Interviewer: What is the target, and where does the binder sit on it?

Designer: It is a phosphoribulokinase/uridine kinase domain-containing protein from Naegleria, possibly just one domain of it. The binder, a nanobody, sits where helices flank a strand, on a hydrophobic patch edged with charged residues. The structures and binding outcomes we discuss are all computed, not measured.

Interviewer: The target sequence is MSQQEQPYCEEKTKVICICGSTSSGKSTLAKALNKRYGVVSVCQDLCRSKTFDEIKDPELKGNMECMESVDFDKFEKEINNKLSNFRNNRLLFAEGYLSCCQRDLVTRCFDAIIFLDTTDREVAKKRRWNRTITKHPNRGDDFNEFSQKFDSLIWKYYEKYRNLQMDNIVKSGKEFVVISVDNLASHEVLDRAVEFIELFKKNELENIRNNENYCKPPS

The starting nanobody is QVQLVESGGGLVQPGGSLRLSCVDSRSTSSYYNRNWYRQAPGKERELVAALLGEGLTYYADSVKGRFTISRDNAKNTVYLQMRDLKPEDTAVYYCNLNRLFSSSDSPWGQGTQVTVSS

Predicted starting complex, target first:
């Protein structure tokens, strides 16, 4: 047992969560980051626990963008599976609009967070309506019914989850950035995300250097 | 680099109001998070409020509903409006800017004293 040999520690893969409101461009950003960094991502939307009809709470019925619809244990399992399968990568992205709703998950699974914020309710309502009529052009959707549901249910729970997630992120002590996307093109969102990621990586290297007994950064 | 000057503190009775100001002598963008911290004697510095990105705000539980953070970009000034002040709000208040919320890449200023007593 040699006490004079300092162990090398491998730099662990850093998990960066991309969260924020629906229709904020999370999946678009994740795809662009995967390409730029040569890495993969985990998508929360593939980790559902319930379908529309299985949501029983009357206030939540009709809102698949609620915590009840997300299987957070499956989400964490998929993150861990990707970490195991892509050990040589230095980054992994996890994306989902509710990914920071559980404080313990934020603490256990994420090293940093990119929060895509949508602040204008009427812009968000218009985007969601246009998506609805484009996807279902012959369903006969009524704008007044949609608008009432959006204001009373969808936006109400968006603001609740926006506040809950930010509270969890701040209290976790994890590094994060908020990107307000309302008036940004996709490439501008990407540029700000990359700037954050590069600053985060630089800060991690400085932390490793300040712990002189354990690790060398990869060169 | 960034130079921040806090002002607006003073002595106030319980239930009173103060508005703190933080002037950045250099231009700051919405990229920076704008934070107010406070530190009472013998206590650790605690985050009180933050203006995150373009308009997302955070408040510590002890001040929610009583404190409001805002900014005036034309004056490069961040405000902390404090209402319904209580003796436990007595502290030195500091502003700070950072690009990474957890990063401490900005030095602390001298702060501004708030004293709440009858």
């Amino acid at each position: 047992m040699s006490q004079q040999e300092q162990p090398y520690c491998e730099e662990k893969t850093k998990v960066i969560c991309i969260c924020g409101s629906t229709s904020s461009g999370k999946s678009t950003l994740a795809k662009a980051l995967n390409k730029r960094y040569g890495v993969v991502s985990v998508c929360q939307d593939l980790c559902r626990s319930k379908t529309f009809d299985e949501i029983k709470d009357p206030e939540l019925k009709g809102n698949m963008e609620c915590m009840e619809s997300v299987d957070f244990d499956k989400f964490e399992k998929e993150i861990n599976n990707k970490l195991s399968n892509f050990r040589n990568n230095r980054l992994l992205f996890a994306e989902g609009y509710l990914s920071c709703c559980q404080r313990d998950l934020v603490t256990r699974c994420f090293d940093a967070i990119i929060f895509l914020d949508t602040t204008d309710r009427e812009v968000a309502k218009k985007r969601r309506w246009n998506r609805t009529i484009t996807k279902h052009p012959n369903r006969g959707d009524d704008f007044n019914e949609f608008s009432q549901k959006f204001d009373s249910l969808i936006w109400k729970y968006y603001e609740k989850y926006r506040n809950l997630q930010m509270d969890n992120i701040v209290k976790s002590g994890k590094e994060f950035v908020v990107i307000s996307v309302d008036n940004l093109a996709s490439h501008e969102v990407l540029d700000r995300a990359v700037e954050f990621i590069e600053l985060f990586k630089k800060n991690e290297l400085e932390n490793i250097r300040n712990n002189e007994n354990y690790c060398k950064p990869p060169s | 680099q960034v130079q921040l000057v806090e002002s607006g503190g003073g002595l106030v009775q319980p239930g009173g109001s103060l508005r703190l100001s933080c002037v950045d002598s250099r231009s700051t963008s919405s990229y920076y998070n704008r934070n107010w911290y406070r530190q009472a004697p013998g206590k650790e510095r605690e985050l009180v409020a933050a203006l995150l990105g373009e308009g997302l705000t955070y408040y510590a539980d002890s001040v929610k509903g009583r404190f409001t953070i805002s900014r005036d970009n034309a004056k490069n000034t961040v405000y902390l409006q404090m209402r319904d002040l209580k003796p436990e709000d007595t502290a030195v208040y500091y502003c700070n800017l950072n690009r990474l919320f957890s990063s401490s890449d900005s030095p602390w200023g001298q702060g501004t004293q708030v004293t709440v007593s009858s």

Numbering runs sequentially along each chain, with no antibody scheme. What touches what?

Designer: The binder's CDR2 lies against target R162, M166, V170, F176, V178 and S180, while CDR3 covers V170, E175, F176, F196 and L199. Binder Y31 meets target E195, and framework D61 forms a salt bridge with target K171. Each candidate is compared with the parent, the best design so far.

Interviewer: What does the substitution F101E do in CDR3?

Designer: It is predicted to weaken binding greatly. F101 packs against target V170 and F176, whereas the glutamate candidate has no reliable pose. Burying a charge against those nonpolar residues is probably costly.

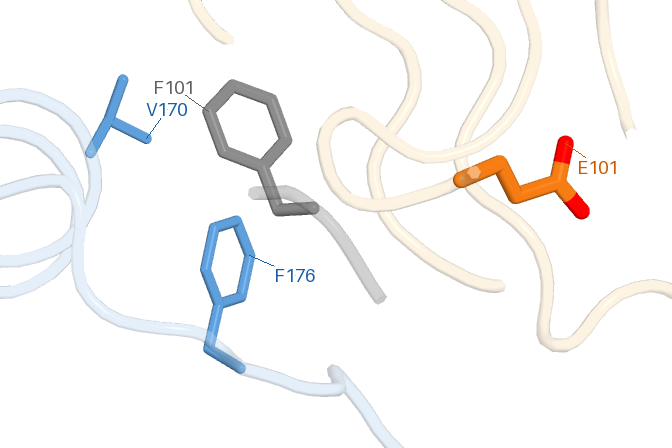
F101E laid onto the parent's pose near target V170 and F176, with the old side chain gray, the new one orange and target residues blue. These views use one predicted model apiece and draw its polar contacts as dashes; the text follows the consensus of the predictions, so the two can differ.

Interviewer: And L56Y, in CDR2?

Designer: The modelled interface deteriorates sharply. Leucine rests on target R162, M166 and V178, and with tyrosine the model cannot place the binder confidently. The larger ring may be hard to accommodate in this parent.

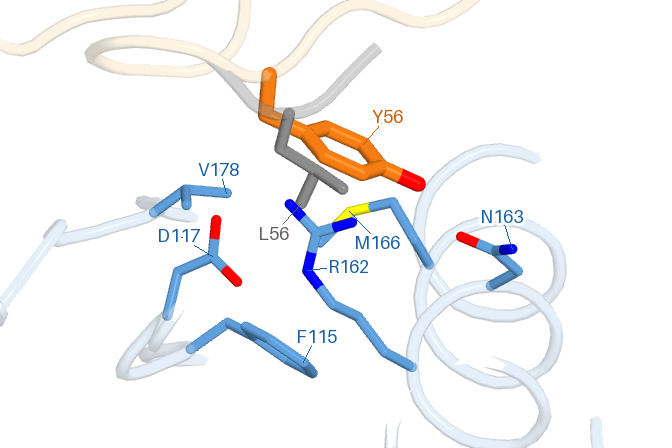
L56Y with target R162, N163, M166 and V178.

Interviewer: How about L52D, in the same loop?

Designer: That candidate is far less likely to bind, by the model. L52 sits on the hydrophobic cluster of target M166, F176 and V178. Aspartate gives no dependable pose, presumably because it sheds water without finding a polar partner.

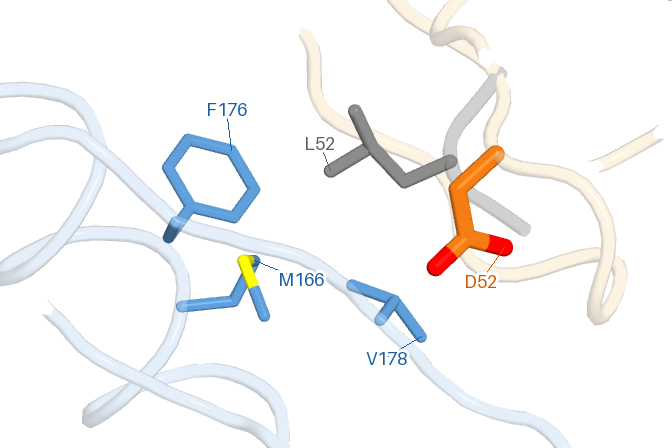
L52D laid onto the parent's pose beside target M166, F176 and V178.

Interviewer: What happens with G55S?

Designer: The modelled interface is essentially unchanged. This CDR2 glycine only grazes target R162, and serine brushes R162 and T119. There seems to be room but little to gain, so the parent stays.

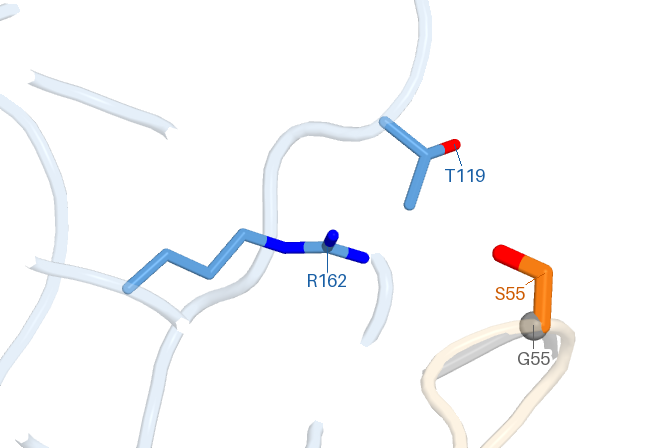
G55S with target T119 and R162.

Interviewer: And another CDR2 glycine, with G53N?

Designer: Predicted binding weakens greatly. G53 lies in light contact with target V178 and S180, and asparagine yields no convincing pose. There may be no space for a side chain, or the loop may need glycine's backbone freedom.

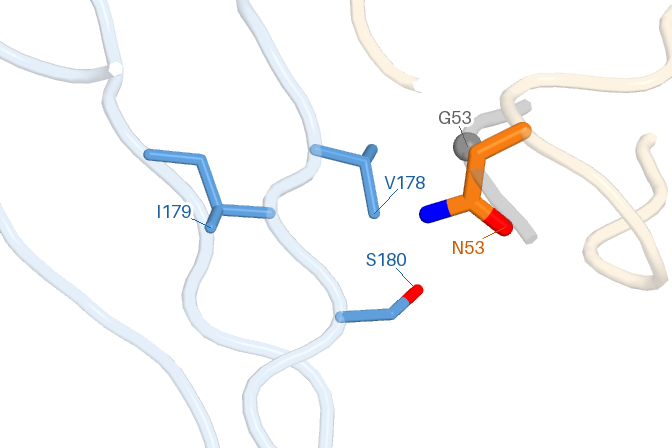
G53N laid onto the parent's pose near target V178, I179 and S180.

Interviewer: What about the smaller threonine, G53T?

Designer: Again the modelled interface deteriorates badly. Glycine's close approach to the target strand gives way to an uncertain placement. Threonine branches right beside the backbone, which could aggravate either problem.

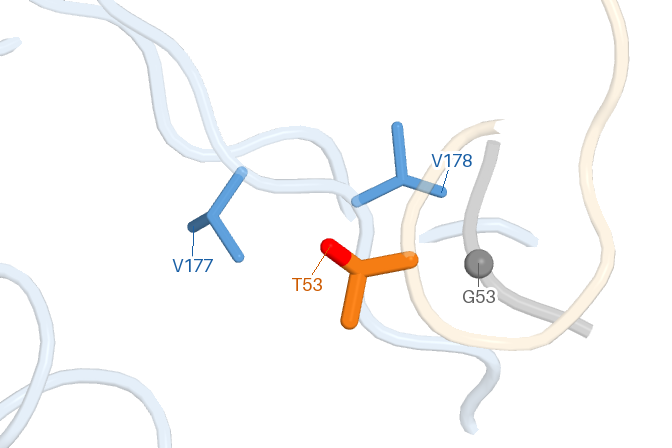
G53T with target V177 and V178.

Interviewer: Next door, what does E54D do?

Designer: It makes the nanobody much less likely to bind, by the model. E54 packs on target S180 and hydrogen-bonds to it through the backbone, while D54 has no settled pose. Aspartate keeps the charge and is only a carbon shorter, so the contacts don't explain a drop this large.

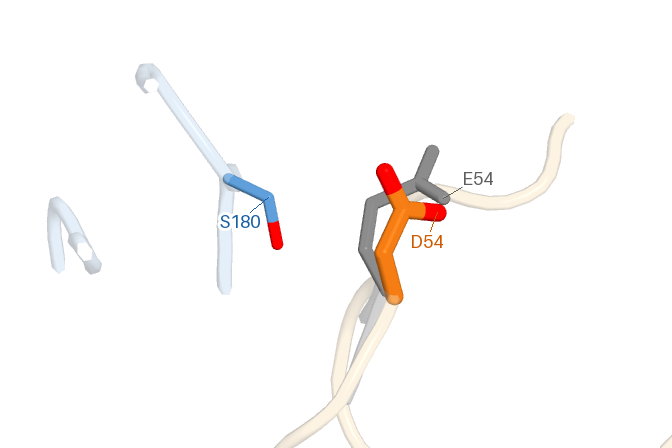
E54D with target S180.

Interviewer: Over in CDR3, how does R99L fare?

Designer: It is predicted to strengthen binding. Both residues pack on target L199, but leucine offers a nonpolar surface without arginine's charge. Binder F101 and S102 also gain backbone hydrogen bonds to target E175, suggesting a better seated loop. This candidate becomes the parent.

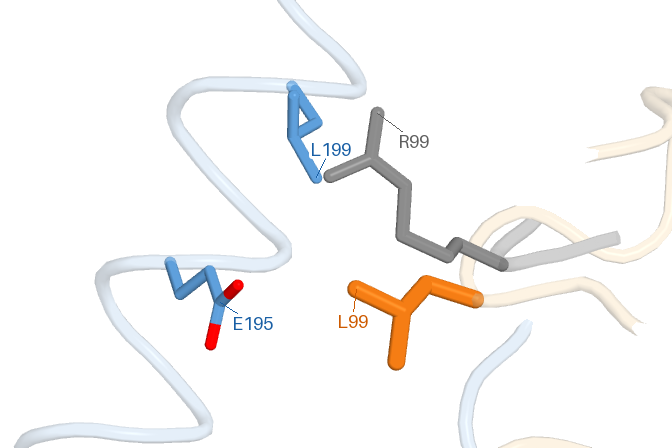
R99L with target E195 and L199.

Interviewer: On that parent, what about Y58N in CDR2?

Designer: The modelled interface deteriorates severely. Tyrosine lies against target V170, and the asparagine candidate finds no reliable pose. A short amide probably cannot replace the ring's broad surface.

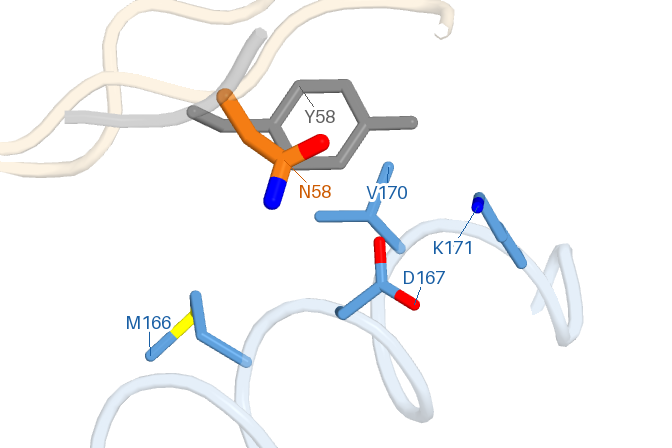
Y58N with target M166, D167, V170 and K171.

Interviewer: And G53D?

Designer: It is predicted to weaken binding greatly. As with asparagine and threonine, no confident placement replaces glycine's fit beside target V178 and S180. Neutral and charged residues fare alike, which suggests that having a side chain is itself the difficulty.

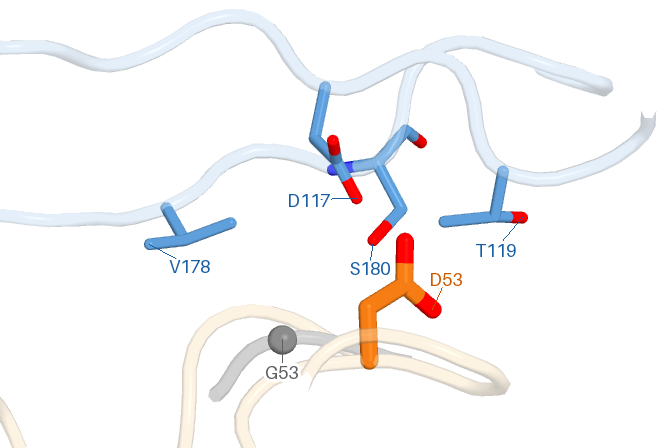
G53D laid onto the parent's pose near target D117, T119, V178 and S180.

Interviewer: What does Y58E give?

Designer: A candidate far less likely to bind, by the model. The ring that covers target V170 is gone, and the pose becomes uncertain. Target D167 might repel glutamate, but losing the ring would account for the asparagine result too.

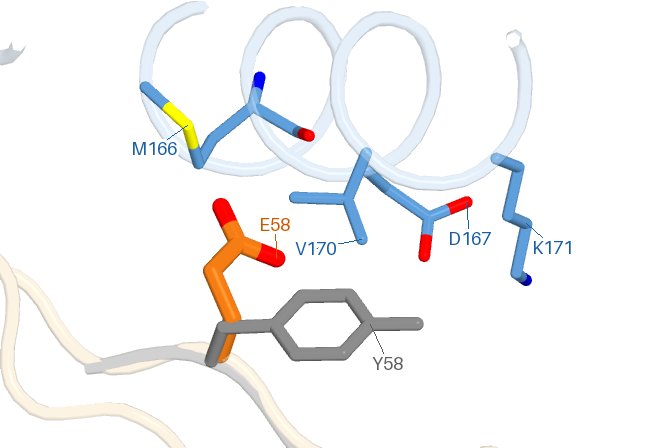
Y58E laid onto the parent's pose near target M166, D167, V170 and K171.

Interviewer: How about L100R, in CDR3?

Designer: The modelled interface deteriorates. Leucine packs against target E175, F196, L199 and N203, whereas arginine keeps only E175. Binder S102 loses its hydrogen bonds to E175, and binder L56 its contact with target F115. An opposite charge nearby apparently cannot make up for the lost hydrophobic packing.

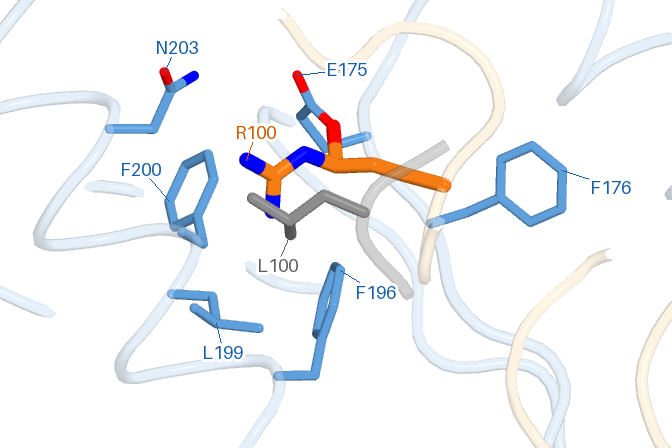
L100R with target E175, F196, L199 and N203.

Interviewer: And L56K?

Designer: Predicted binding weakens sharply. In this parent, L56 touches target F115, D117, R162 and M166, and lysine leaves no trustworthy pose. Its positive charge may sit poorly beside R162 and the nonpolar residues, despite D117.

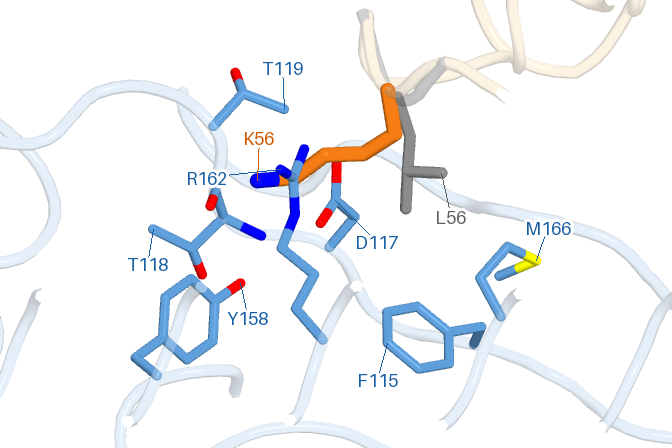
L56K laid onto the parent's pose near target F115, D117, R162 and M166.

Interviewer: What happens with L99Q?

Designer: The nanobody is less likely to bind, by the model. Glutamine still packs on target L199 and adds a hydrogen bond to E195, but binder L100 loses contact with target E175, and L56 with F115. Together with arginine's result, this suggests the position prefers a nonpolar residue.

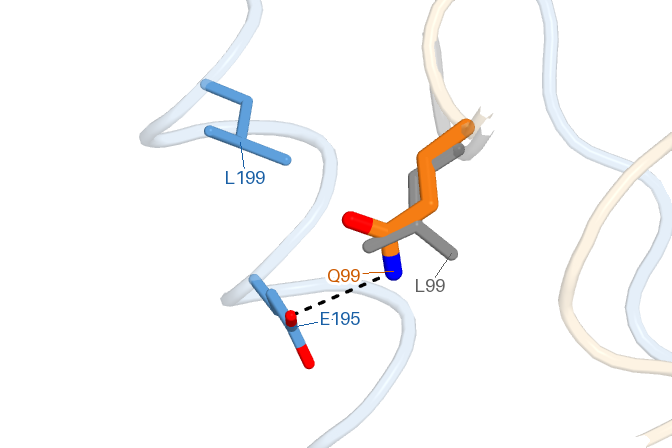
L99Q with target E195 and L199.

Interviewer: And F101H?

Designer: Predicted binding stays about the same. Histidine gives up target V170 but keeps the packing on F176 and the backbone hydrogen bond to E175. A flat ring, which glutamate lacks, may be enough. The parent retains phenylalanine.

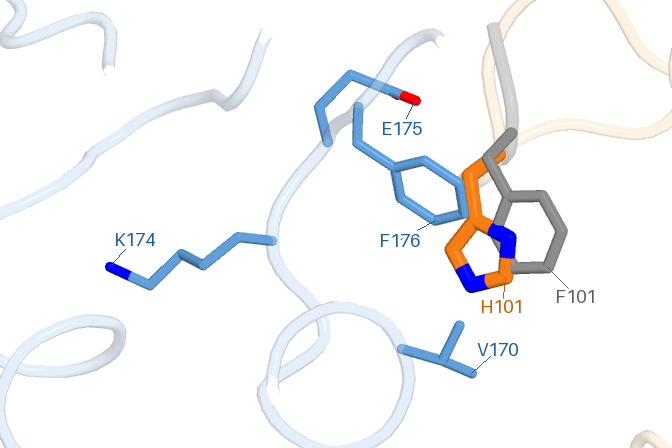
F101H with target V170, E175 and F176.

Interviewer: What does L56Y do on the parent carrying R99L?

Designer: This time the modelled interface improves. Tyrosine leaves target F115 and D117, keeps R162 and M166, and packs against and hydrogen-bonds to N163. Binder E54 trades its S180 contacts for a salt bridge with target R192, while L99 gains packing on target E195 and L100 on F200. This becomes the parent.

Interviewer: Why the different outcome?

Designer: Only R99L separates the two tyrosine candidates. Perhaps a better seated CDR3 lets CDR2 adjust around the ring, though the contacts don't establish that.

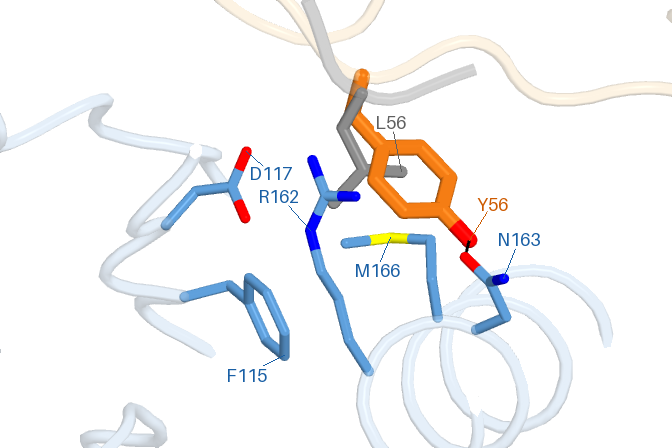
L56Y with target F115, D117, R162, N163 and M166.

Interviewer: What about S29P, in CDR1?

Designer: It is predicted to strengthen binding, and it is carried forward. Neither serine nor proline makes lasting contact with the target, although binder E54 regains its backbone hydrogen bond to target S180. Proline may stiffen CDR1, but direct contacts don't explain the gain.

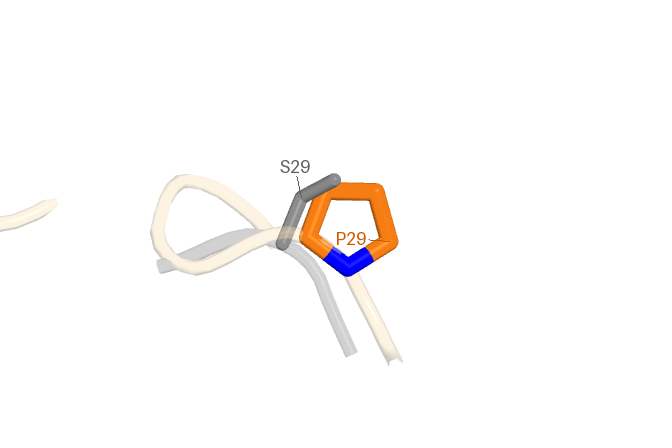
S29P, with no target residue close enough to be drawn.

Interviewer: Which design comes out best overall?

Designer: The one combining R99L, L56Y and S29P. It has a confidently modelled interface and is far more likely to bind than the start, by the model.

Its sequence is QVQLVESGGGLVQPGGSLRLSCVDSRSTPSYYNRNWYRQAPGKERELVAALLGEGYTYYADSVKGRFTISRDNAKNTVYLQMRDLKPEDTAVYYCNLNLLFSSSDSPWGQGTQVTVSS

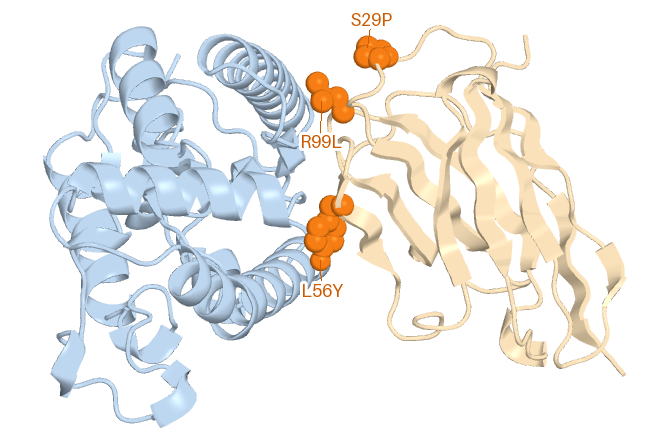
The whole final complex, with the target pale blue, the binder pale orange and side chains that differ from the start as orange spheres.

Interviewer: So what does this target want from a binder?

Designer: The predictions favor hydrophobic packing with hydrogen bonds around it. Binder L52 covers target M166, F176 and V178, while L99 and L100 meet the helix around target L199. Position 101 suits a ring against target F176, and position 58 a tyrosine over V170. Tyrosine at 56 reaches target N163, but is favored only once L99 is present.

They also favor glycine at 53, glutamate at 54 for target S180 and R192, proline at 29, and a CDR3 backbone that hydrogen-bonds to target E175. They argue against side chains at 53, shortening E54, and putting charged or polar chains in place of the packing leucines and rings, even where a possible partner lies close by.